Interviewer: The target is a DUF3168 domain-containing protein from the Rhizobium/Agrobacterium group. Where does this 94-residue minibinder meet it?

Target sequence: MEEAVTAFLLADAKLSSLISSRVHWGRLPQTETRPYLILTLASATVDMAQSGRTGWAQSRLQLDGYAESASASKAISMAAFEVLEKARHRQAGVKIHSAIIDTIRDYLPVSTAGAALLYRNSIDLFIWHSR

Starting binder: SLEFIARLDVSPKDKKLLKKIFKLVRKALKDWKNVEITKYDKELGKLTYTAIDPNGKKRKLIVVYFEIDDKPDTYVAVAVLGSKKYFNEKINLN

This is the structural model for those sequences.
């Protein structure tokens, strides 16, 4: 599932125009150019179909857009959600069936020495997909 | 509502699917009031219902539906209220 999500996100022109290929799972690399997207797989539930690979799963996915303004951070996480919401075809062996937003949160920006304030927008979503 | 579905400019197959989903929603929300469809997005396979829960609070229920096989007559419908899954049902139109 993660590989397919990454492939969908990297293939989207709008998201690439905002963050290039700066899509990461779990944690930020030692260094990263702003802006970027962090993905976290919070949970997964599998519905076992008798026919095996034609079954489906439900996952909770967190999208974190990081940028040097609040509006830019939200634009990133929303663009990522829209890619997944509209990705109704197979990529990397996985079909994404649907996605919906559960919650959206804006975090207080943080400062780092010698850098502009870093804003974070977090979208928690449900995603339904093939196994 | 069934009247809302009847007025939609969609195929008879789509109306049959939406009617089956509506029955699932009514069953799940049997003790709720004013259950109404307020949004329908055919391309995304999404329905939004509003209703008043037993405590008098107005709530929004989102239903997503999708094909689980490459057969156009077999669907899954999942209803979510906030973080709570209300139902998850397989629907066969044949």
């Amino acid at each position: 599932m993660e590989e397919a999500v990454t492939a969908f996100l990297l293939a989207d022109a709008k998201l690439s125009s905002l963050i290039s290929s700066r899509v990461h799972w779990g944690r930020l690399p030692q260094t990263e150019t702003r802006p970027y997207l962090i993905l976290t797989l919070a949970s997964a539930t599998v519905d076992m179909a008798q026919s095996g690979r034609t079954g489906w799963a439900q996952s909770r996915l967190q999208l974190d857009g990081y940028a040097e303004s609040a509006s830019a951070s939200k634009a990133i996480s929303m663009a990522a959600f829209e890619v997944l919401e509209k990705a109704r075809h197979r990529q990397a062996g996985v079909k994404i069936h649907s996605a919906i937003i559960d919650t959206i949160r804006d975090y207080l920006p943080v400062s780092t020495a010698g850098a502009a304030l870093l804003y974070r927008n977090s979208i928690d979503l449900f995603i339904w997909h093939s196994r | 509502s069934l009247e809302f579905i009847a007025r939609l400019d969609v195929s008879p197959k789509d109306k049959k699917l939406l009617k089956k989903i509506f029955k699932l929603v009514r069953k799940a929300l049997k003790d709720w009031k004013n259950v109404e469809i307020t949004k329908y997005d055919k391309e995304l396979g999404k329905l939004t219902y509003t209703a008043i829960d037993p405590n008098g609070k107005k709530r929004k229920l989102i239903v997503v539906y999708f094909e689980i096989d490459d057969k156009p007559d077999t669907y899954v419908a999942v209803a979510v209220l906030g973080s709570k899954k209300y139902f998850n049902e397989k629907i066969n139109l044949n």

Designer: On a patch of strands flanked by helix and loop residues. All structures and binding outcomes here are computed, not measured.

Interviewer: Which way do the binder mutations K46N, F66L and K85L move predicted binding?

Designer: Sharply downward. Originally, binder K46 forms a salt bridge with target E85, F66 nestles against target W56, H97 and W128, and K85 grazes target Q58. The variant has no reliable pose, and it alone cannot show which mutation is responsible.

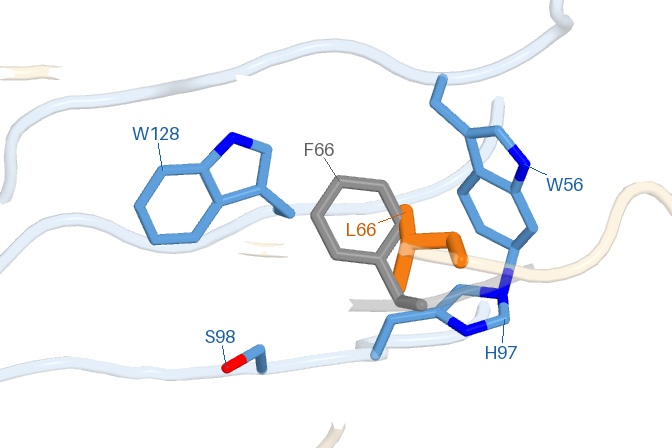
F66L beside target W56, H97 and W128, with the old side chain gray, the new one orange and target residues blue. These views use one predicted model apiece and draw its polar contacts as dashes; only those that persist from model to model count as bonds in the text.

Interviewer: L44E with F66Y: keep or toss?

Designer: Toss; predicted binding is far worse, with no dependable pose. Binder L44 lies against target E85 and K86, so glutamate might be repelled by E85. Tyrosine's hydroxyl may also fit poorly among the target's rings.

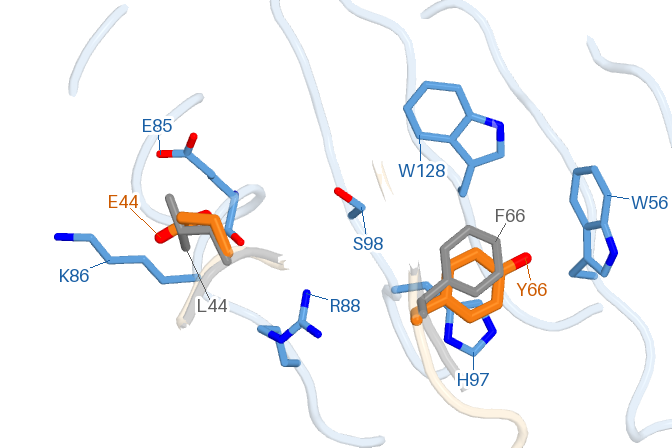
L44E and F66Y overlaid on the earlier pose, near target E85, K86, W56 and H97.

Interviewer: Does D69L outperform the starting design?

Designer: No, it is predicted to underperform. The loop aspartate has no stable partner, and leucine only brushes target R90 and K95, charged residues unlikely to welcome it. Binder N88 also loses its hydrogen bond to target D47.

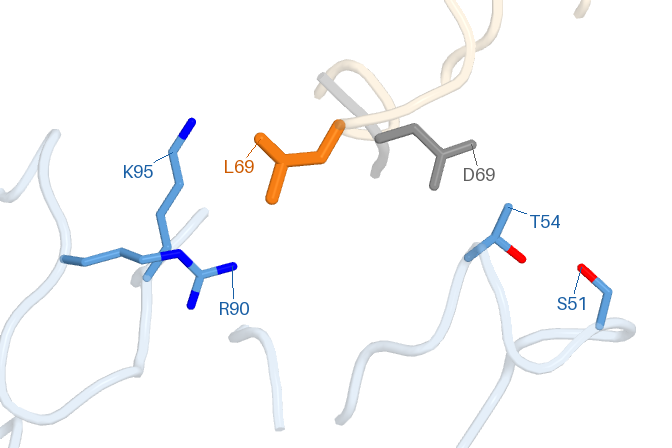
D69L near target R90 and K95.

Interviewer: Where do E43D, K71Q and K85I take modelled binding?

Designer: Upward, making this the best design so far. The backbone hydrogen bond at loop position 43 shifts from target R88 to H89, and binder Y65 gains one to R88. On its strand, I85 adds hydrophobic contact with target F126, while position 71 stays off the interface. No single mutation can take the credit.

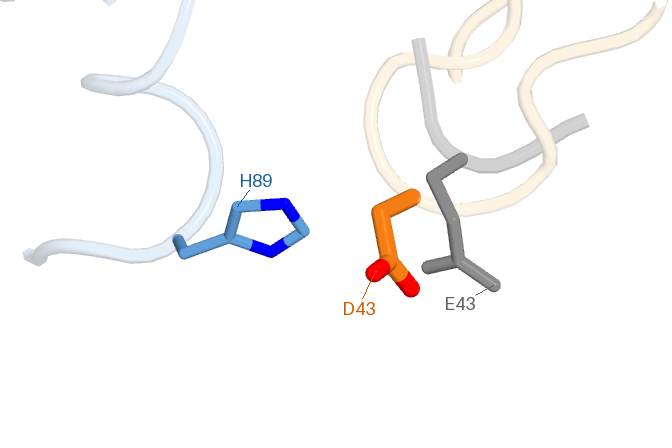
E43D beside target H89.

Interviewer: Adding F66R, S83Y and N88E: keep or toss?

Designer: Toss; predicted binding worsens. Binder R66 loses target W128 and brings positive charge near target R88, probably unfavorably. Y83 trades a hydrogen bond to target D102 for contact with F126. E88 finds new partners in target R53 and T54, but binder D43 and L44 lose their backbone bonds.

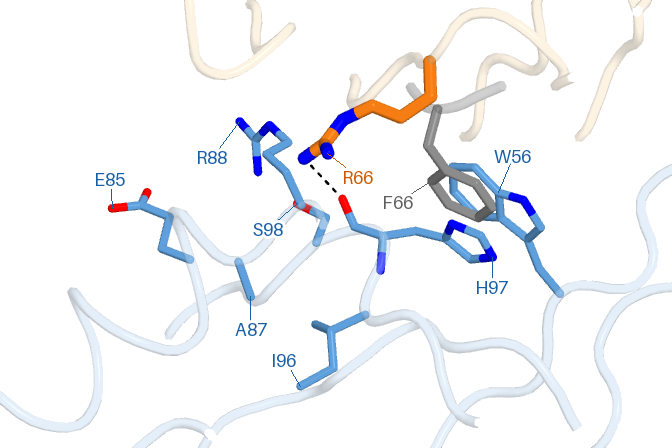
F66R among target W56, R88 and H97.

Interviewer: Does K46F with F66L beat the best design so far?

Designer: No, it is predicted to fall far short, and no trustworthy pose emerges. Phenylalanine cannot reproduce lysine's salt bridge to target E85 or its hydrogen bond to the A99 backbone, and leucine removes the ring at 66.

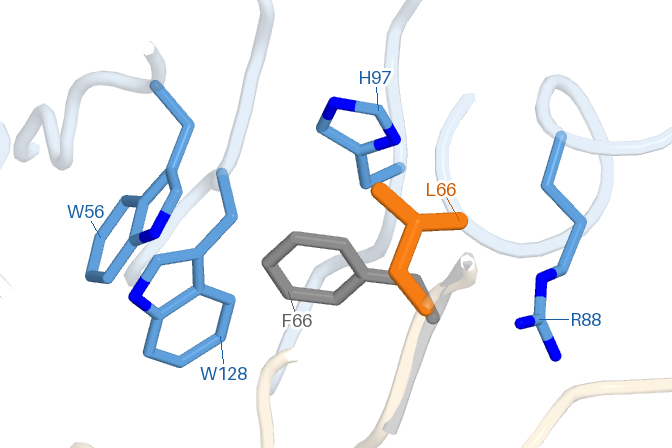
F66L overlaid on the earlier pose, near target W56, H97 and W128.

Interviewer: In what direction, if any, do D43Y and S83Y move binding?

Designer: Downward, in the prediction. Y43 bonds through the backbone to target R88 instead of H89, and binder K46 and Y65 lose hydrogen bonds. Loop residue Y83 rests against target D102 and T103 without serine's hydrogen bond, suggesting that a small polar group suits that spot.

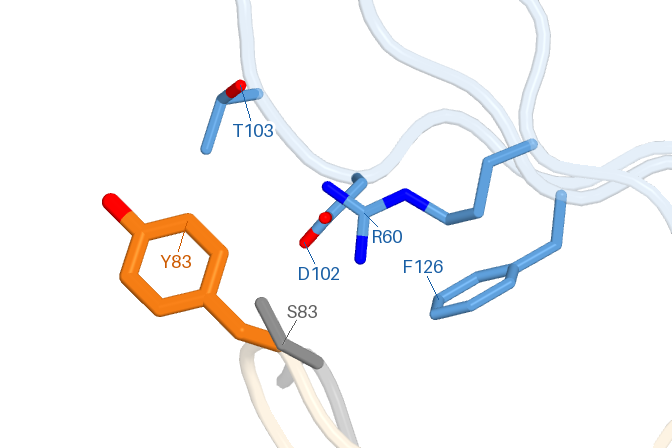
S83Y near target D102, T103 and F126.

Interviewer: Is V64A one to keep?

Designer: Keep it; predicted binding improves. This strand valine touches target S98, I100 and W128, whereas alanine retains only I100. Meanwhile, binder K46 settles against target E85, and I68 against target W56. Less bulk may let the surrounding surface seat better.

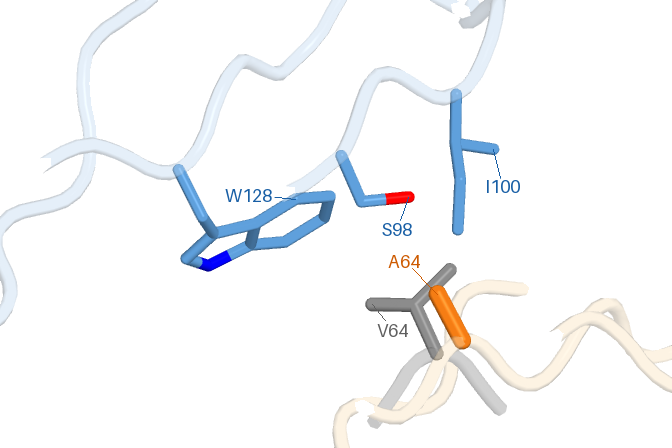
V64A beside target S98, I100 and W128.

Interviewer: Do K46I, V76T and K90P improve on that?

Designer: No, the variant is predicted to do far worse, with no credible pose. Isoleucine removes the charge facing target E85, and threonine puts a polar group where valine meets target W56. Binder K90 has no regular partner, but proline could disrupt its strand.

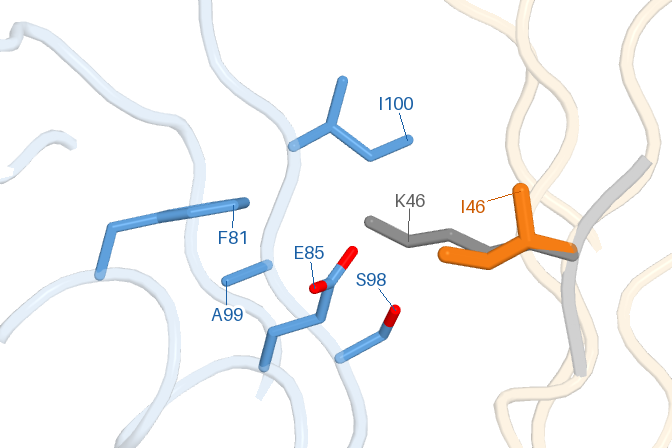
K46I overlaid on the earlier pose, near target E85, A99 and I100.

Interviewer: Which way does I37L move predicted binding?

Designer: It stays about level, so I37 remains. Neither side chain at this strand position engages the target. Binder S83 loses its bond to target D102, which suggests that bond is dispensable.

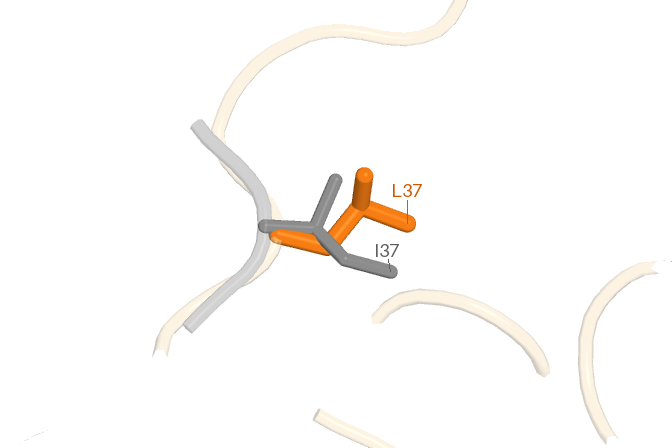
I37L, with no target residue close enough to draw.

Interviewer: K57E: keep or toss?

Designer: Either; predicted binding is essentially unchanged, and K57 stays. Neither residue makes lasting target contact from this strand, which probably explains why reversing the charge matters so little.

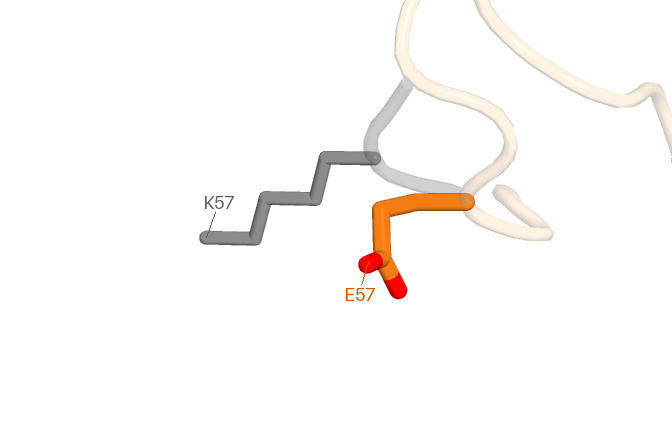
K57E, with no target residue near enough to show.

Interviewer: Does W32F with N88Q outperform the best design so far?

Designer: Yes, it is predicted to, and both carry forward. Loop position 32 is off the interface before and after. Strand residue 88 gives up target M48, W56 and Q58 for a hydrogen bond to W128, which binder V80 stops touching. These contacts do not clearly explain the gain, and either mutation could be responsible.

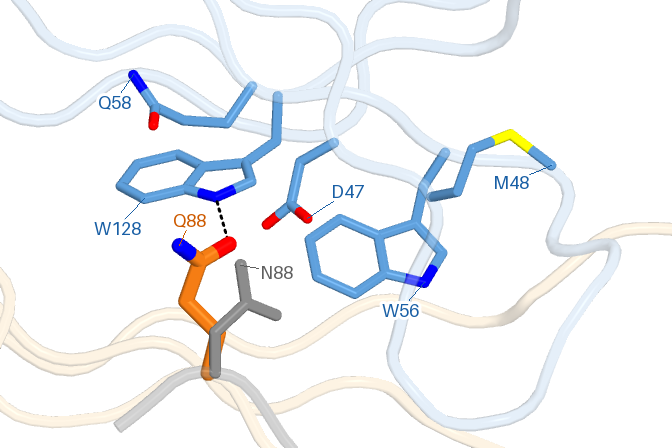
N88Q among target M48, W56, Q58 and W128.

Interviewer: Where do L44S, D69Y and V78F send modelled binding?

Designer: Far downward. S44 keeps target E85 but loses K86 and the backbone bond to R88. Y69 forfeits the salt bridge that D69 now makes with target K95. F78 reaches beyond target W128 to S98 and I100, but binder A64 loses I100, perhaps through crowding.

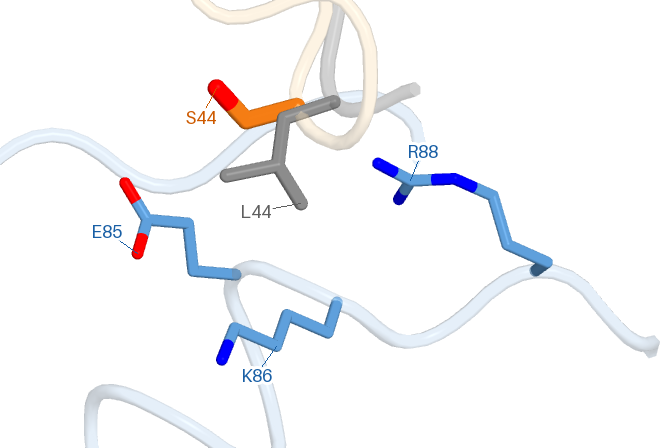
L44S beside target E85, K86 and R88.

Interviewer: K46M, F66I and V78I: keep or toss?

Designer: Toss; predicted binding worsens greatly, leaving the pose uncertain. Methionine cannot pair with the charge of target E85, and the isoleucines reshape the surface facing target W128. Hydrophobic character alone seems insufficient.

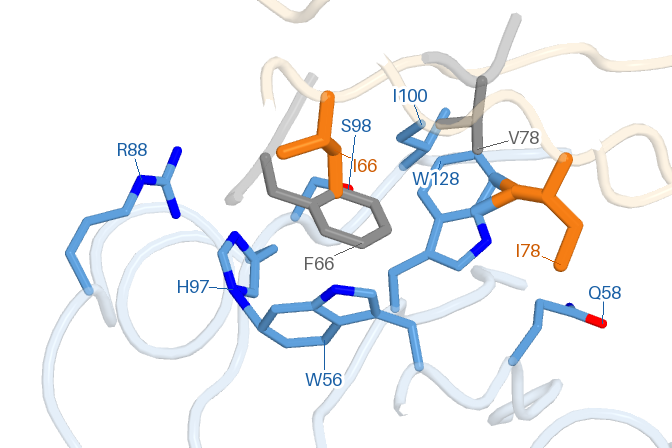
F66I and V78I near target W56, H97 and W128.

Interviewer: Do Y65F, F66H and I68L beat the best design so far?

Designer: No, the prediction is much worse. F65 loses the backbone bond to target R88. H66 keeps target W56 and H97 but misses W128, while L68 still meets W56. Histidine may be too small or polar here, though binder D43, L44 and K46 also lose contacts.

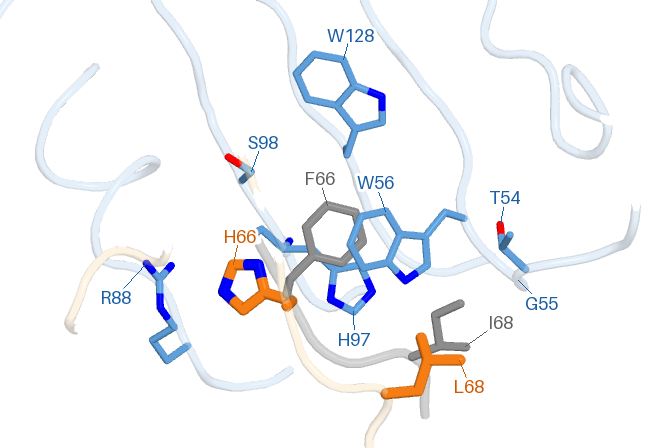
F66H and I68L near target W56, H97 and W128.

Interviewer: Which way does F66L alone move predicted binding?

Designer: Steeply downward, with no reliable pose. This isolates strand position 66: leucine apparently cannot replace a flat ring against target W56, H97 and W128. It could also account for the earlier variants containing F66L, whatever their other mutations do.

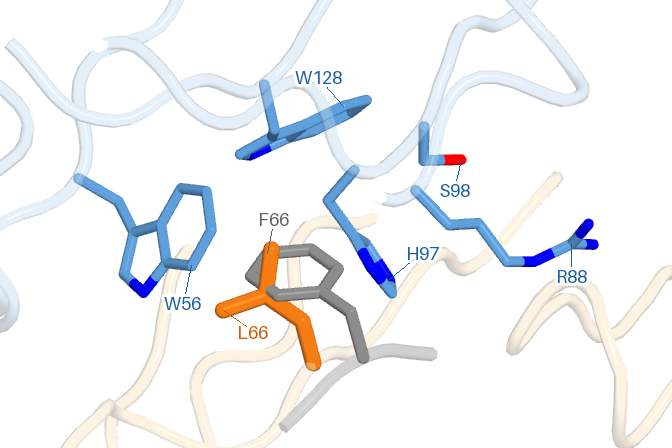
F66L beside target W56, H97 and W128.

Interviewer: Which design comes out best overall?

Designer: The one carrying W32F, E43D, V64A, K71Q, K85I and N88Q. Its predicted binding is far better than the starting design's, and its interface is modelled with confidence.

Final sequence: SLEFIARLDVSPKDKKLLKKIFKLVRKALKDFKNVEITKYDKDLGKLTYTAIDPNGKKRKLIVAYFEIDDQPDTYVAVAVLGSKIYFQEKINLN

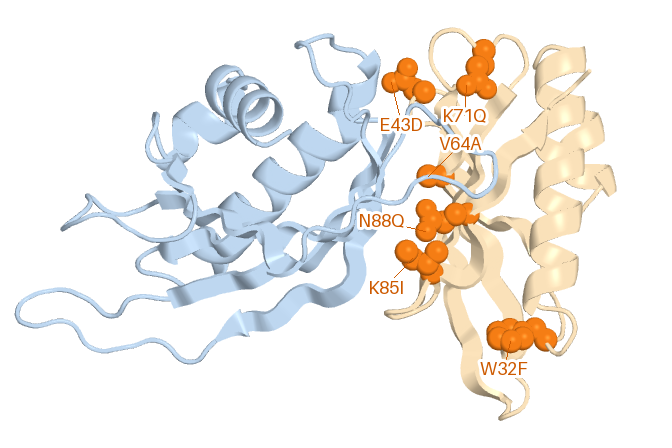
The whole final complex, with the target pale blue, the binder pale orange and side chains that differ from the start as orange spheres.

Interviewer: What does this target want from a binder?

Designer: The predictions most clearly favor phenylalanine at binder position 66, against target W56, H97 and W128. Every variant replacing it does worse, although only leucine is tested alone. Around it they favor aliphatic side chains: I68 and V76 on target W56, V78 on W128, I62 and V80 on I100, and I85 on F126. At 64, alanine does better than valine despite touching less of the target.

Beside that hydrophobic patch, the favored design pairs binder K46 with target E85, and binder D69 with target K95. L44 rests on the target helix and, along with D43 and Y65, makes backbone hydrogen bonds around target R88 and H89. Binder Q88 offers a polar partner to target W128.

The predictions discourage removing the charge at 46 or 69, making 44 polar, or putting large rings at 78 and 83. Apart from D69L, those warnings rest on combined mutations, so they are less certain than the case for keeping F66.